# Reading an antibody interface on a DUF2185 protein

The surface this antibody covers has two textures: a largely hydrophobic stretch of beta strands, and a neighbouring turn rich in aspartates. It belongs to a DUF2185 domain-containing protein from Comamonadaceae, and the sequence here may be a single domain of it. Every structure and binding effect below is computed, not measured.

Target: MTWNFLQPRNLAVITTNRVVAGENEVLHVSHDEDDGGWQFLDGAAFAEADALVVGLGRMIDSDPTLAELADLPEGFVAKRRSKSDAWVRERRV

Starting antibody Fv: VH: QVQLVQSGAEMKKPGSSVKVSCKASGGTFSSSTIDWVRQAPGQGLEWMGGIDLQYGKTKYAEKFQGRLTITADRATNTAYMELSSLRFEDTAIYYCARRRKFSKSILYYPYWGQGTLVTVSS VL: DIVMTQSPLSLPVTPGEPASISCRSNQSLEAPGNQIFLNWYLQRPGQSPQVLIYFADFLAPGVPDRFSGSGSGTDFTLKISRVEAEDVGVYYCMQFYTPPYTFGPGTKVDIK

Predicted structure:
Amino acid sequence: MTWNFLQPRNLAVITTNRVVAGENEVLHVSHDEDDGGWQFLDGAAFAEADALVVGLGRMIDSDPTLAELADLPEGFVAKRRSKSDAWVRERRV
Amino acid sequence: QVQLVQSGAEMKKPGSSVKVSCKASGGTFSSSTIDWVRQAPGQGLEWMGGIDLQYGKTKYAEKFQGRLTITADRATNTAYMELSSLRFEDTAIYYCARRRKFSKSILYYPYWGQGTLVTVSS
Amino acid sequence: DIVMTQSPLSLPVTPGEPASISCRSNQSLEAPGNQIFLNWYLQRPGQSPQVLIYFADFLAPGVPDRFSGSGSGTDFTLKISRVEAEDVGVYYCMQFYTPPYTFGPGTKVDIK
Repeated sequence: MTWNFLQPRNLAVITTNRVVAGENEVLHVSHDEDDGGWQFLDGAAFAEADALVVGLGRMIDSDPTLAELADLPEGFVAKRRSKSDAWVRERRV
Repeated sequence: QVQLVQSGAEMKKPGSSVKVSCKASGGTFSSSTIDWVRQAPGQGLEWMGGIDLQYGKTKYAEKFQGRLTITADRATNTAYMELSSLRFEDTAIYYCARRRKFSKSILYYPYWGQGTLVTVSS
Repeated sequence: DIVMTQSPLSLPVTPGEPASISCRSNQSLEAPGNQIFLNWYLQRPGQSPQVLIYFADFLAPGVPDRFSGSGSGTDFTLKISRVEAEDVGVYYCMQFYTPPYTFGPGTKVDIK
């Protein structure tokens, strides 16, 4: 598998316990401009206690469709309705 | 883009108090936690406490309980620490540090202020 | 309180060579689910600390991938695969498993 991200596989990224457990799909992704960090979320409301830090590589290995977002600029979010739908990108307001 | 700017150096006498400010810009201040960490001359880092800006709840290292008060003004995006009954060993650089916005259980500090030197001498 | 120790306390290095710093805690920093509540920071001369590694082995955004972390339980290691001049400073490990959060004493890395 070709690694398309500029960031390494062990980059710290934020996700949730439900995403890691495989209960929910990643439907919202952000590349934050304030620290250059990434978030991989299911788009549902979640408590802060549900947040987890994992390596970027783990997210891509579990869902290769996330690799398309390797060029998502800082300050942008990508959203989709389901794993089979196209990403819609927008600048975070 | 996140910046933490602290107030200037202070010269204090034993028994007095000092109040250090930490003004945040950029990011989402009101959903953050600001922690305070100090460093005595030639020594390591020491966590003092912090404030959860969303709920206003504070946490203090037991060592500072009764002497340290951490507050915040959300209108100006400014956190404060006040340390009373100052002693020689309180001479240190005092840093504010801001956690990333999402979880109290994820304590890492991508953002640090420049530090405020507080010198306690008679 | 959780006591953190580091070894060595002083580490002279030659640019281009690897470096390794050990950190130990007197209690496990590992929660159920294998999250390890340990971070690494670098404080360059005259600067505020900067984060390098989150949760024992995850690289902070913007940090060069010559830095890596490993370990579990009570024993942790920071490695620099190829030291550069800009890596000079004091390296601290920090536990955030339970308050009061505590730092190691620091490892001063200098060019010899």

H: marks the antibody's heavy chain and L: its light chain, while residues without a prefix belong to the target. Numbering runs sequentially along each chain. Each design modifies the running best, initially the starting antibody, and is compared with it.

## 1. H:Arg100 and H:Pro110

Problem: Two swaps in CDR-H3 come together, H:arginine 100 to lysine and H:proline 110 to aspartate. The arginine forms salt bridges with Asp32 and Asp35 and leans on Ile14; the proline rests against Asp35. If built, would this design beat the running best?

Solution: Probably not; it is predicted to fall far short, with no dependable binding pose. An aspartate beside Asp35 could be repelled, but the swaps' effects cannot be separated.

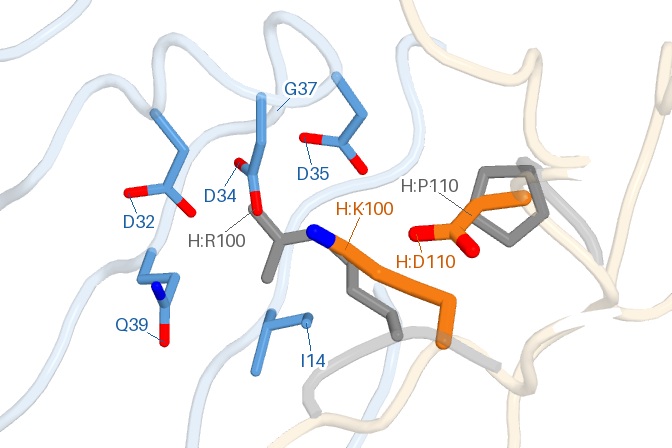
H:arginine 100 to lysine and H:proline 110 to aspartate, overlaid on the earlier pose near Asp32 and Asp35, with old side chains gray, new ones orange and target residues blue. Each close-up shows one of several predicted models, with close polar atoms joined by dashes; a bond that most other predictions lack is treated as absent in the text.

## 2. L:Phe58

Problem: In CDR-L2, L:Phe58 lies across Ala12, Val53, Val54 and Gly55. Does binding go down after swapping L:phenylalanine 58 to threonine?

Solution: Yes, predicted binding drops sharply, and the pose becomes uncertain. A small, polar side chain probably cannot cover this hydrophobic patch as the ring does.

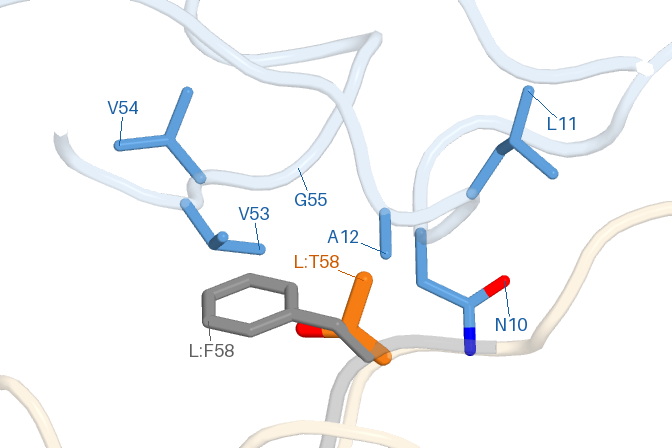
L:phenylalanine 58 to threonine, near Ala12, Val53, Val54 and Gly55.

## 3. L:Phe58

Problem: The same ring, spanning Ala12 and Val53 through Gly55, gets another replacement. How does L:phenylalanine 58 to proline rate?

Solution: Harmful, the prediction says, and no reliable pose emerges. Proline is nonpolar but short, so both replacements suggest that the patch needs a broad side chain.

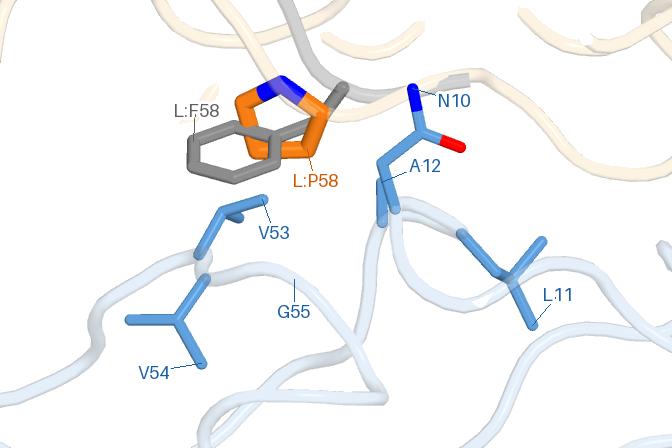
L:phenylalanine 58 to proline, beside Ala12 and Val53 through Gly55.

## 4. H:Ile106

Problem: H:Ile106 in CDR-H3 nestles against Ala51, Leu52 and Val53. Is H:isoleucine 106 to threonine worth synthesizing for tighter binding?

Solution: Probably not; predicted binding is about unchanged. Threonine only grazes Ala51 and Val53, while H:Phe102 picks up Ile14. Either that compensates or the isoleucine contributes little. The running best stays.

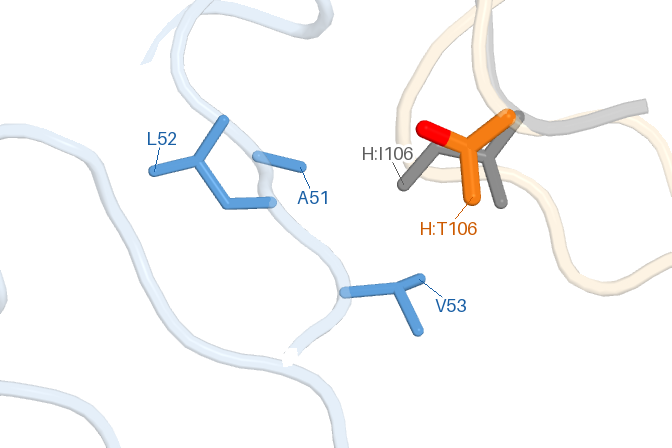
H:isoleucine 106 to threonine, with Ala51, Leu52 and Val53.

## 5. H:Arg100

Problem: H:Arg100 touches Ile14 and pairs with Asp32 and Asp35. Is binding gained or reduced with H:arginine 100 to glutamine?

Solution: Reduced, in the prediction, with no trustworthy pose. Neutral glutamine can hydrogen-bond but cannot form salt bridges, so the aspartates seem to want a positive partner.

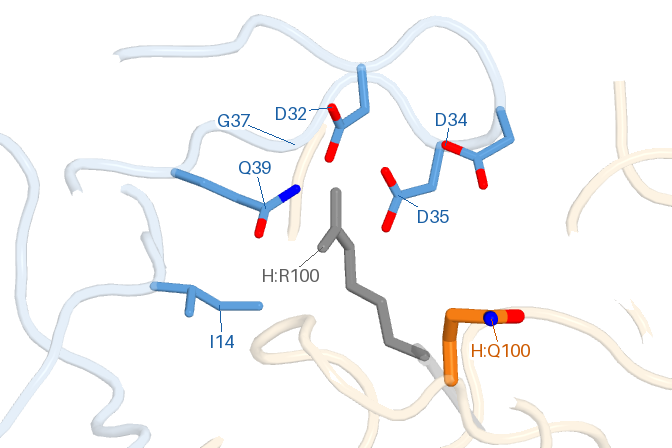
H:arginine 100 to glutamine, overlaid on the earlier pose near Ile14, Asp32 and Asp35.

## 6. L:Ala60

Problem: L:Ala60 in CDR-L2 just brushes Leu11. Would swapping L:alanine 60 to valine outdo the running best?

Solution: Probably not; computed binding is far weaker and the pose unresolved. So faint a contact hardly explains this. A branched side chain might distort the loop, where L:Leu59 makes backbone hydrogen bonds with Asn10 and Ala12.

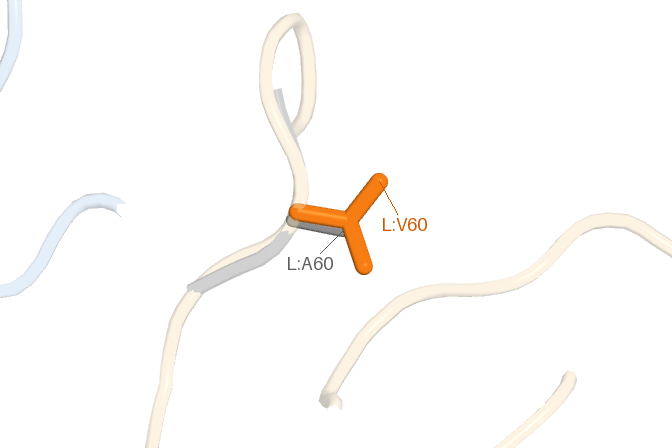
L:alanine 60 to valine, with no target residue close enough to draw.

## 7. H:Phe102

Problem: The ring of H:Phe102 in CDR-H3 sits against Gln39 and Phe46. Does binding fall with H:phenylalanine 102 to tyrosine?

Solution: Yes, it is expected to fall, and the complex cannot be placed with confidence. Tyrosine adds only a hydroxyl, which may lack room or a hydrogen-bond partner here.

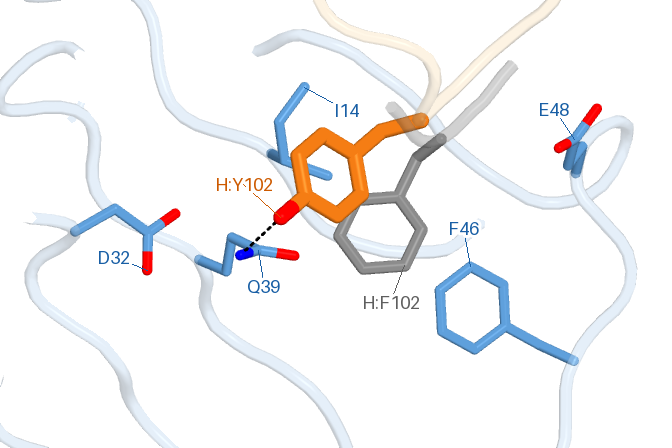
H:phenylalanine 102 to tyrosine, near Ile14, Gln39 and Phe46.

## 8. H:Gly27

Problem: H:Gly27 in CDR-H1 makes glancing contact with Asp34. What is the verdict on H:glycine 27 to glutamate?

Solution: Neutral, by prediction, so the running best stays. The glutamate brings negative charge close to Asp34, but at the interface's edge, water may screen the repulsion.

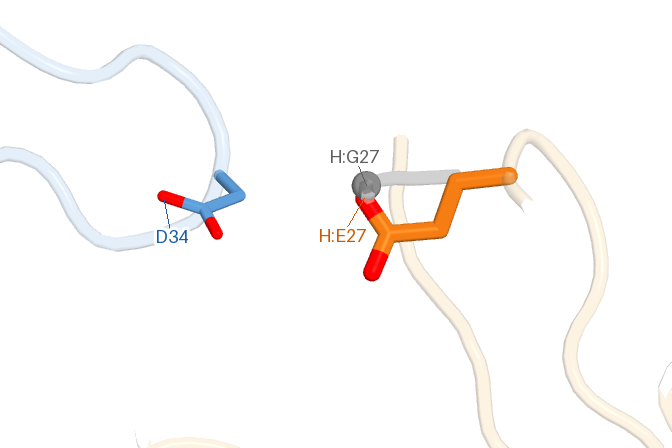
H:glycine 27 to glutamate near Asp34, with the old binder overlaid on the new pose.

## 9. L:Gly33

Problem: L:Gly33 in CDR-L1 has no lasting contact with the target. If tighter binding is the goal, is L:glycine 33 to tyrosine worth making?

Solution: Likely yes; predicted binding improves greatly. Tyrosine settles against Asn17 and Leu52, and L:Gln35 now meets Leu52 too. The ring appears to bury surface that glycine cannot reach. This design becomes the running best.

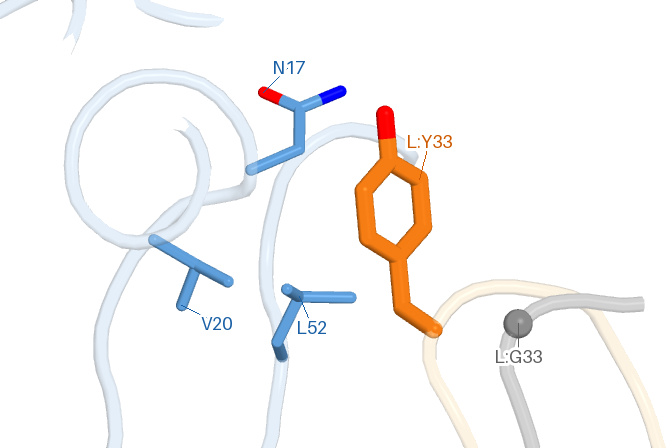
L:glycine 33 to tyrosine, with Asn17, Val20 and Leu52.

## 10. H:Arg100 and H:Pro110

Problem: With L:Tyr33 in place, H:arginine 100 to lysine and H:proline 110 to aspartate are paired again. The arginine bridges to Asp32 and Asp35, and the proline now only skims Asp35. Is binding gained or lost?

Solution: Lost, by a wide predicted margin, again without a reliable pose. Added negative charge or the loss of proline's rigidity could be responsible, though neither swap is isolated.

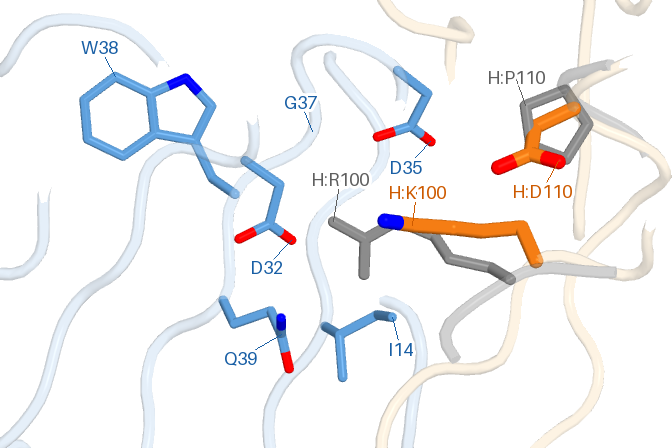
H:arginine 100 to lysine and H:proline 110 to aspartate, overlaid on the earlier pose beside Asp32 and Asp35.

## 11. H:Tyr111

Problem: H:Tyr111 in CDR-H3 lies against Asp34 and Asp35 and hydrogen-bonds to their backbone. Could H:tyrosine 111 to aspartate beat the running best?

Solution: Probably not; it is modelled as far weaker, with no settled pose. Aspartate likely forfeits the ring's packing and reach while bringing like charge to an acidic turn.

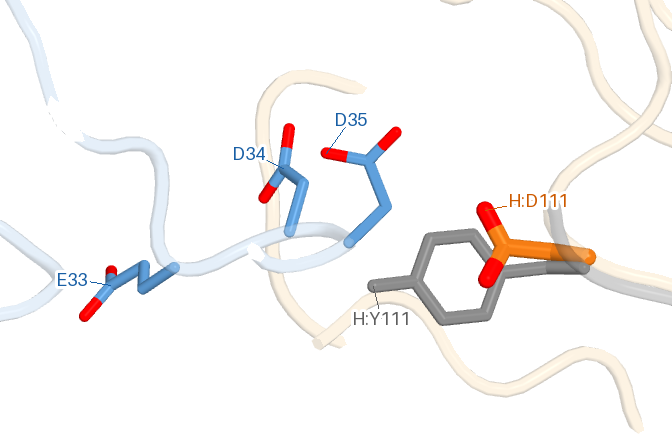
H:tyrosine 111 to aspartate, overlaid on the earlier pose near Glu33, Asp34 and Asp35.

## 12. L:Tyr33

Problem: L:Tyr33 presses on Asn17 and Leu52. Does binding weaken after swapping L:tyrosine 33 to leucine?

Solution: Yes, the predicted loss is large. Leucine keeps Leu52 but misses Asn17. Hydrophobicity alone seems insufficient, as neither leucine nor glycine spans the gap that tyrosine does.

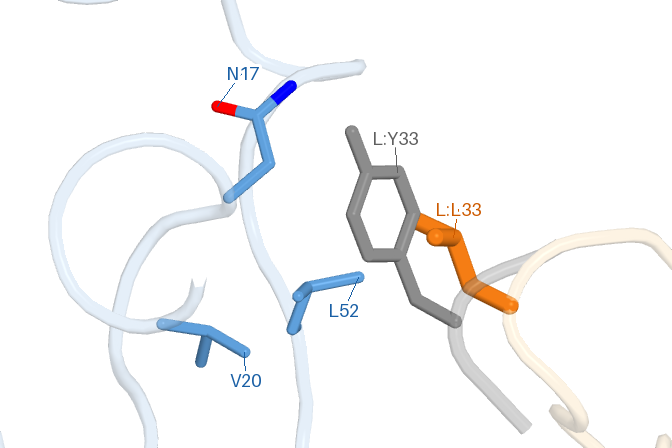
L:tyrosine 33 to leucine, beside Asn17, Val20 and Leu52.

## 13. L:Gln35 and L:Phe55

Problem: L:Gln35 in CDR-L1 touches Leu52 and hydrogen-bonds to the Val53 backbone, while L:Phe55 in CDR-L2 rests on Val53. How do L:glutamine 35 to leucine and L:phenylalanine 55 to tryptophan rate together?

Solution: Very harmful, as computed, leaving the pose in doubt. Leucine's side chain cannot make that hydrogen bond, and tryptophan may be too bulky. Either or both could be at fault.

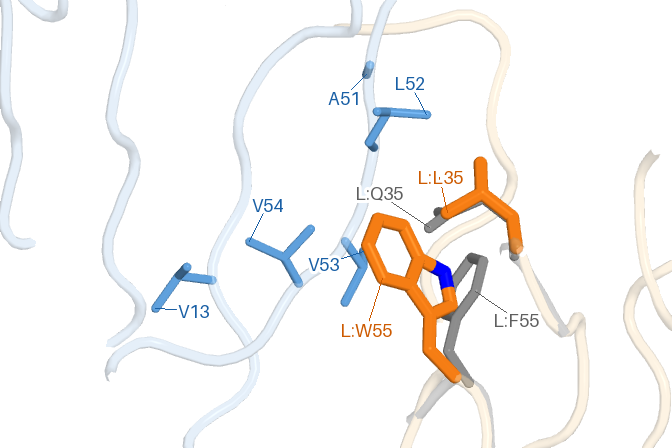
L:glutamine 35 to leucine and L:phenylalanine 55 to tryptophan, overlaid on the earlier pose near Leu52 and Val53.

## 14. H:Arg100 and H:Ile106

Problem: H:Arg100 pairs with Asp32 and Asp35, and H:Ile106 contacts Ala51, Leu52 and Val53. Is a design combining H:arginine 100 to lysine with H:isoleucine 106 to valine worth synthesizing?

Solution: Likely yes; predicted binding is stronger, and both swaps enter the running best. Lysine keeps the old salt bridges, adds Asp34 and lies against Asp35, while valine has no consistent contact. The wider charge pairing may help, though neither swap can be credited alone. Lysine's presence here also makes H:Asp110 the likelier culprit in designs 1 and 10.

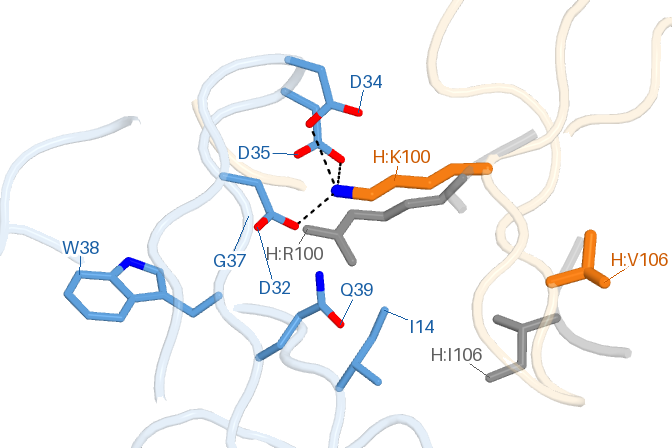
H:arginine 100 to lysine and H:isoleucine 106 to valine, with Ile14, Asp32, Asp34 and Asp35.

## 15. H:Lys101

Problem: H:Lys101 in CDR-H3 makes no persistent target contact. Which way does binding move with H:lysine 101 to isoleucine?

Solution: Steeply down, in the prediction. Isoleucine has no steady contact either, and H:Val106 even gains one with Val53, so contacts do not explain the loss. Loop shape or overall charge may matter.

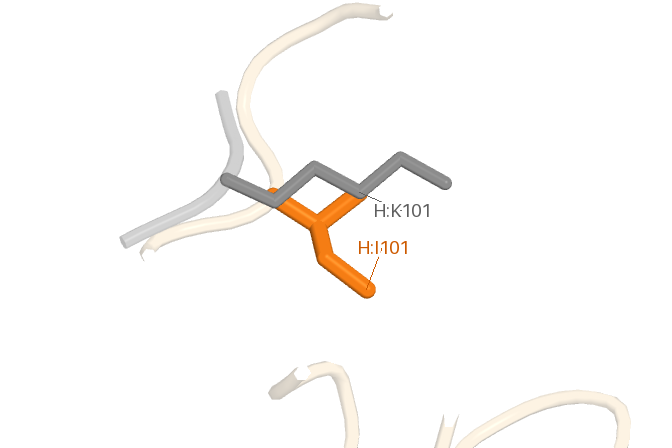
H:lysine 101 to isoleucine, with no target residue near enough to show.

## 16. L:Asp57

Problem: L:Asp57 in CDR-L2 lightly touches Asn10. Would L:aspartate 57 to proline bind better than the running best?

Solution: Most likely; predicted binding improves, and the swap is kept. Proline still only grazes Asn10, while L:Tyr33 gains Val20. Local contacts offer little explanation, but proline may stiffen the loop, and it removes a negative charge near an acidic target.

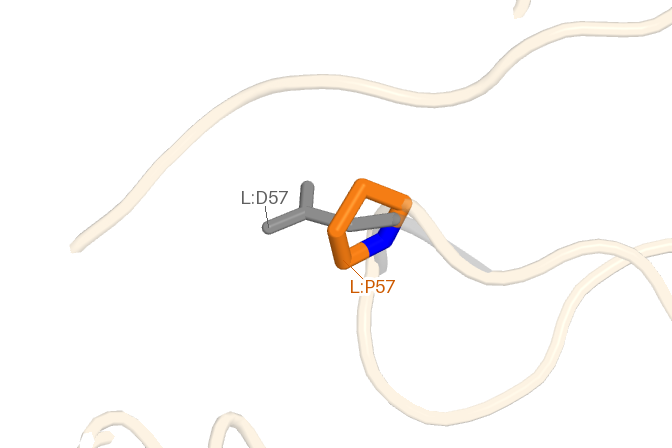
L:aspartate 57 to proline, with no target residue within drawing range.

## What this target wants

Design 16 is the overall best, carrying H:Lys100, H:Val106, L:Tyr33 and L:Pro57. It is predicted to bind far better than the start, with a confidently modelled interface.

Final antibody Fv: VH: QVQLVQSGAEMKKPGSSVKVSCKASGGTFSSSTIDWVRQAPGQGLEWMGGIDLQYGKTKYAEKFQGRLTITADRATNTAYMELSSLRFEDTAIYYCARRKKFSKSVLYYPYWGQGTLVTVSS VL: DIVMTQSPLSLPVTPGEPASISCRSNQSLEAPYNQIFLNWYLQRPGQSPQVLIYFAPFLAPGVPDRFSGSGSGTDFTLKISRVEAEDVGVYYCMQFYTPPYTFGPGTKVDIK

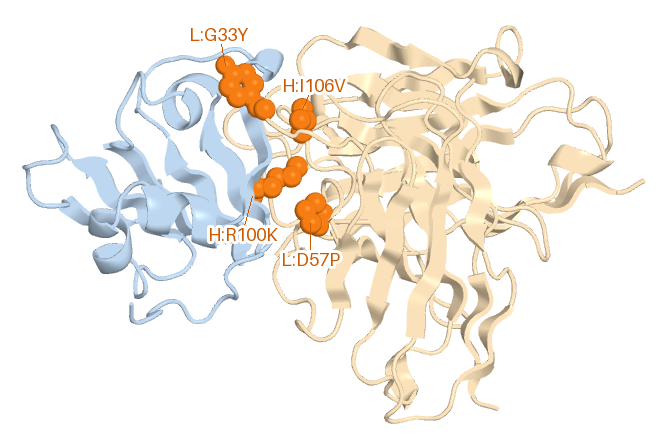
The final complex, with the target pale blue, the binder pale orange and side chains that differ from the start as orange spheres.

At the acidic turn, the predictions favor a positive charge at H:100, facing Asp32, Asp34 and Asp35, with H:Tyr111 hydrogen-bonding to the backbone. Nearby, against Gln39, they prefer phenylalanine to tyrosine at H:102.

On the hydrophobic side they favor broad rings: L:Phe58 over Ala12 and Val53 through Gly55, and L:Tyr33 across Asn17, Val20 and Leu52. L:Gln35 and L:Leu59 supply hydrogen bonds to the target's backbone, and L:Phe55 rests on Val53. H:106 tolerates smaller side chains, and proline suits L:57.

The predictions argue against shrinking those rings, neutralizing H:100, changing L:Gln35 and L:Phe55 together to leucine and tryptophan, or placing aspartate at H:111 and probably H:110. They also favor keeping L:Ala60 and H:Lys101, which seem to matter despite having little or no contact with the target.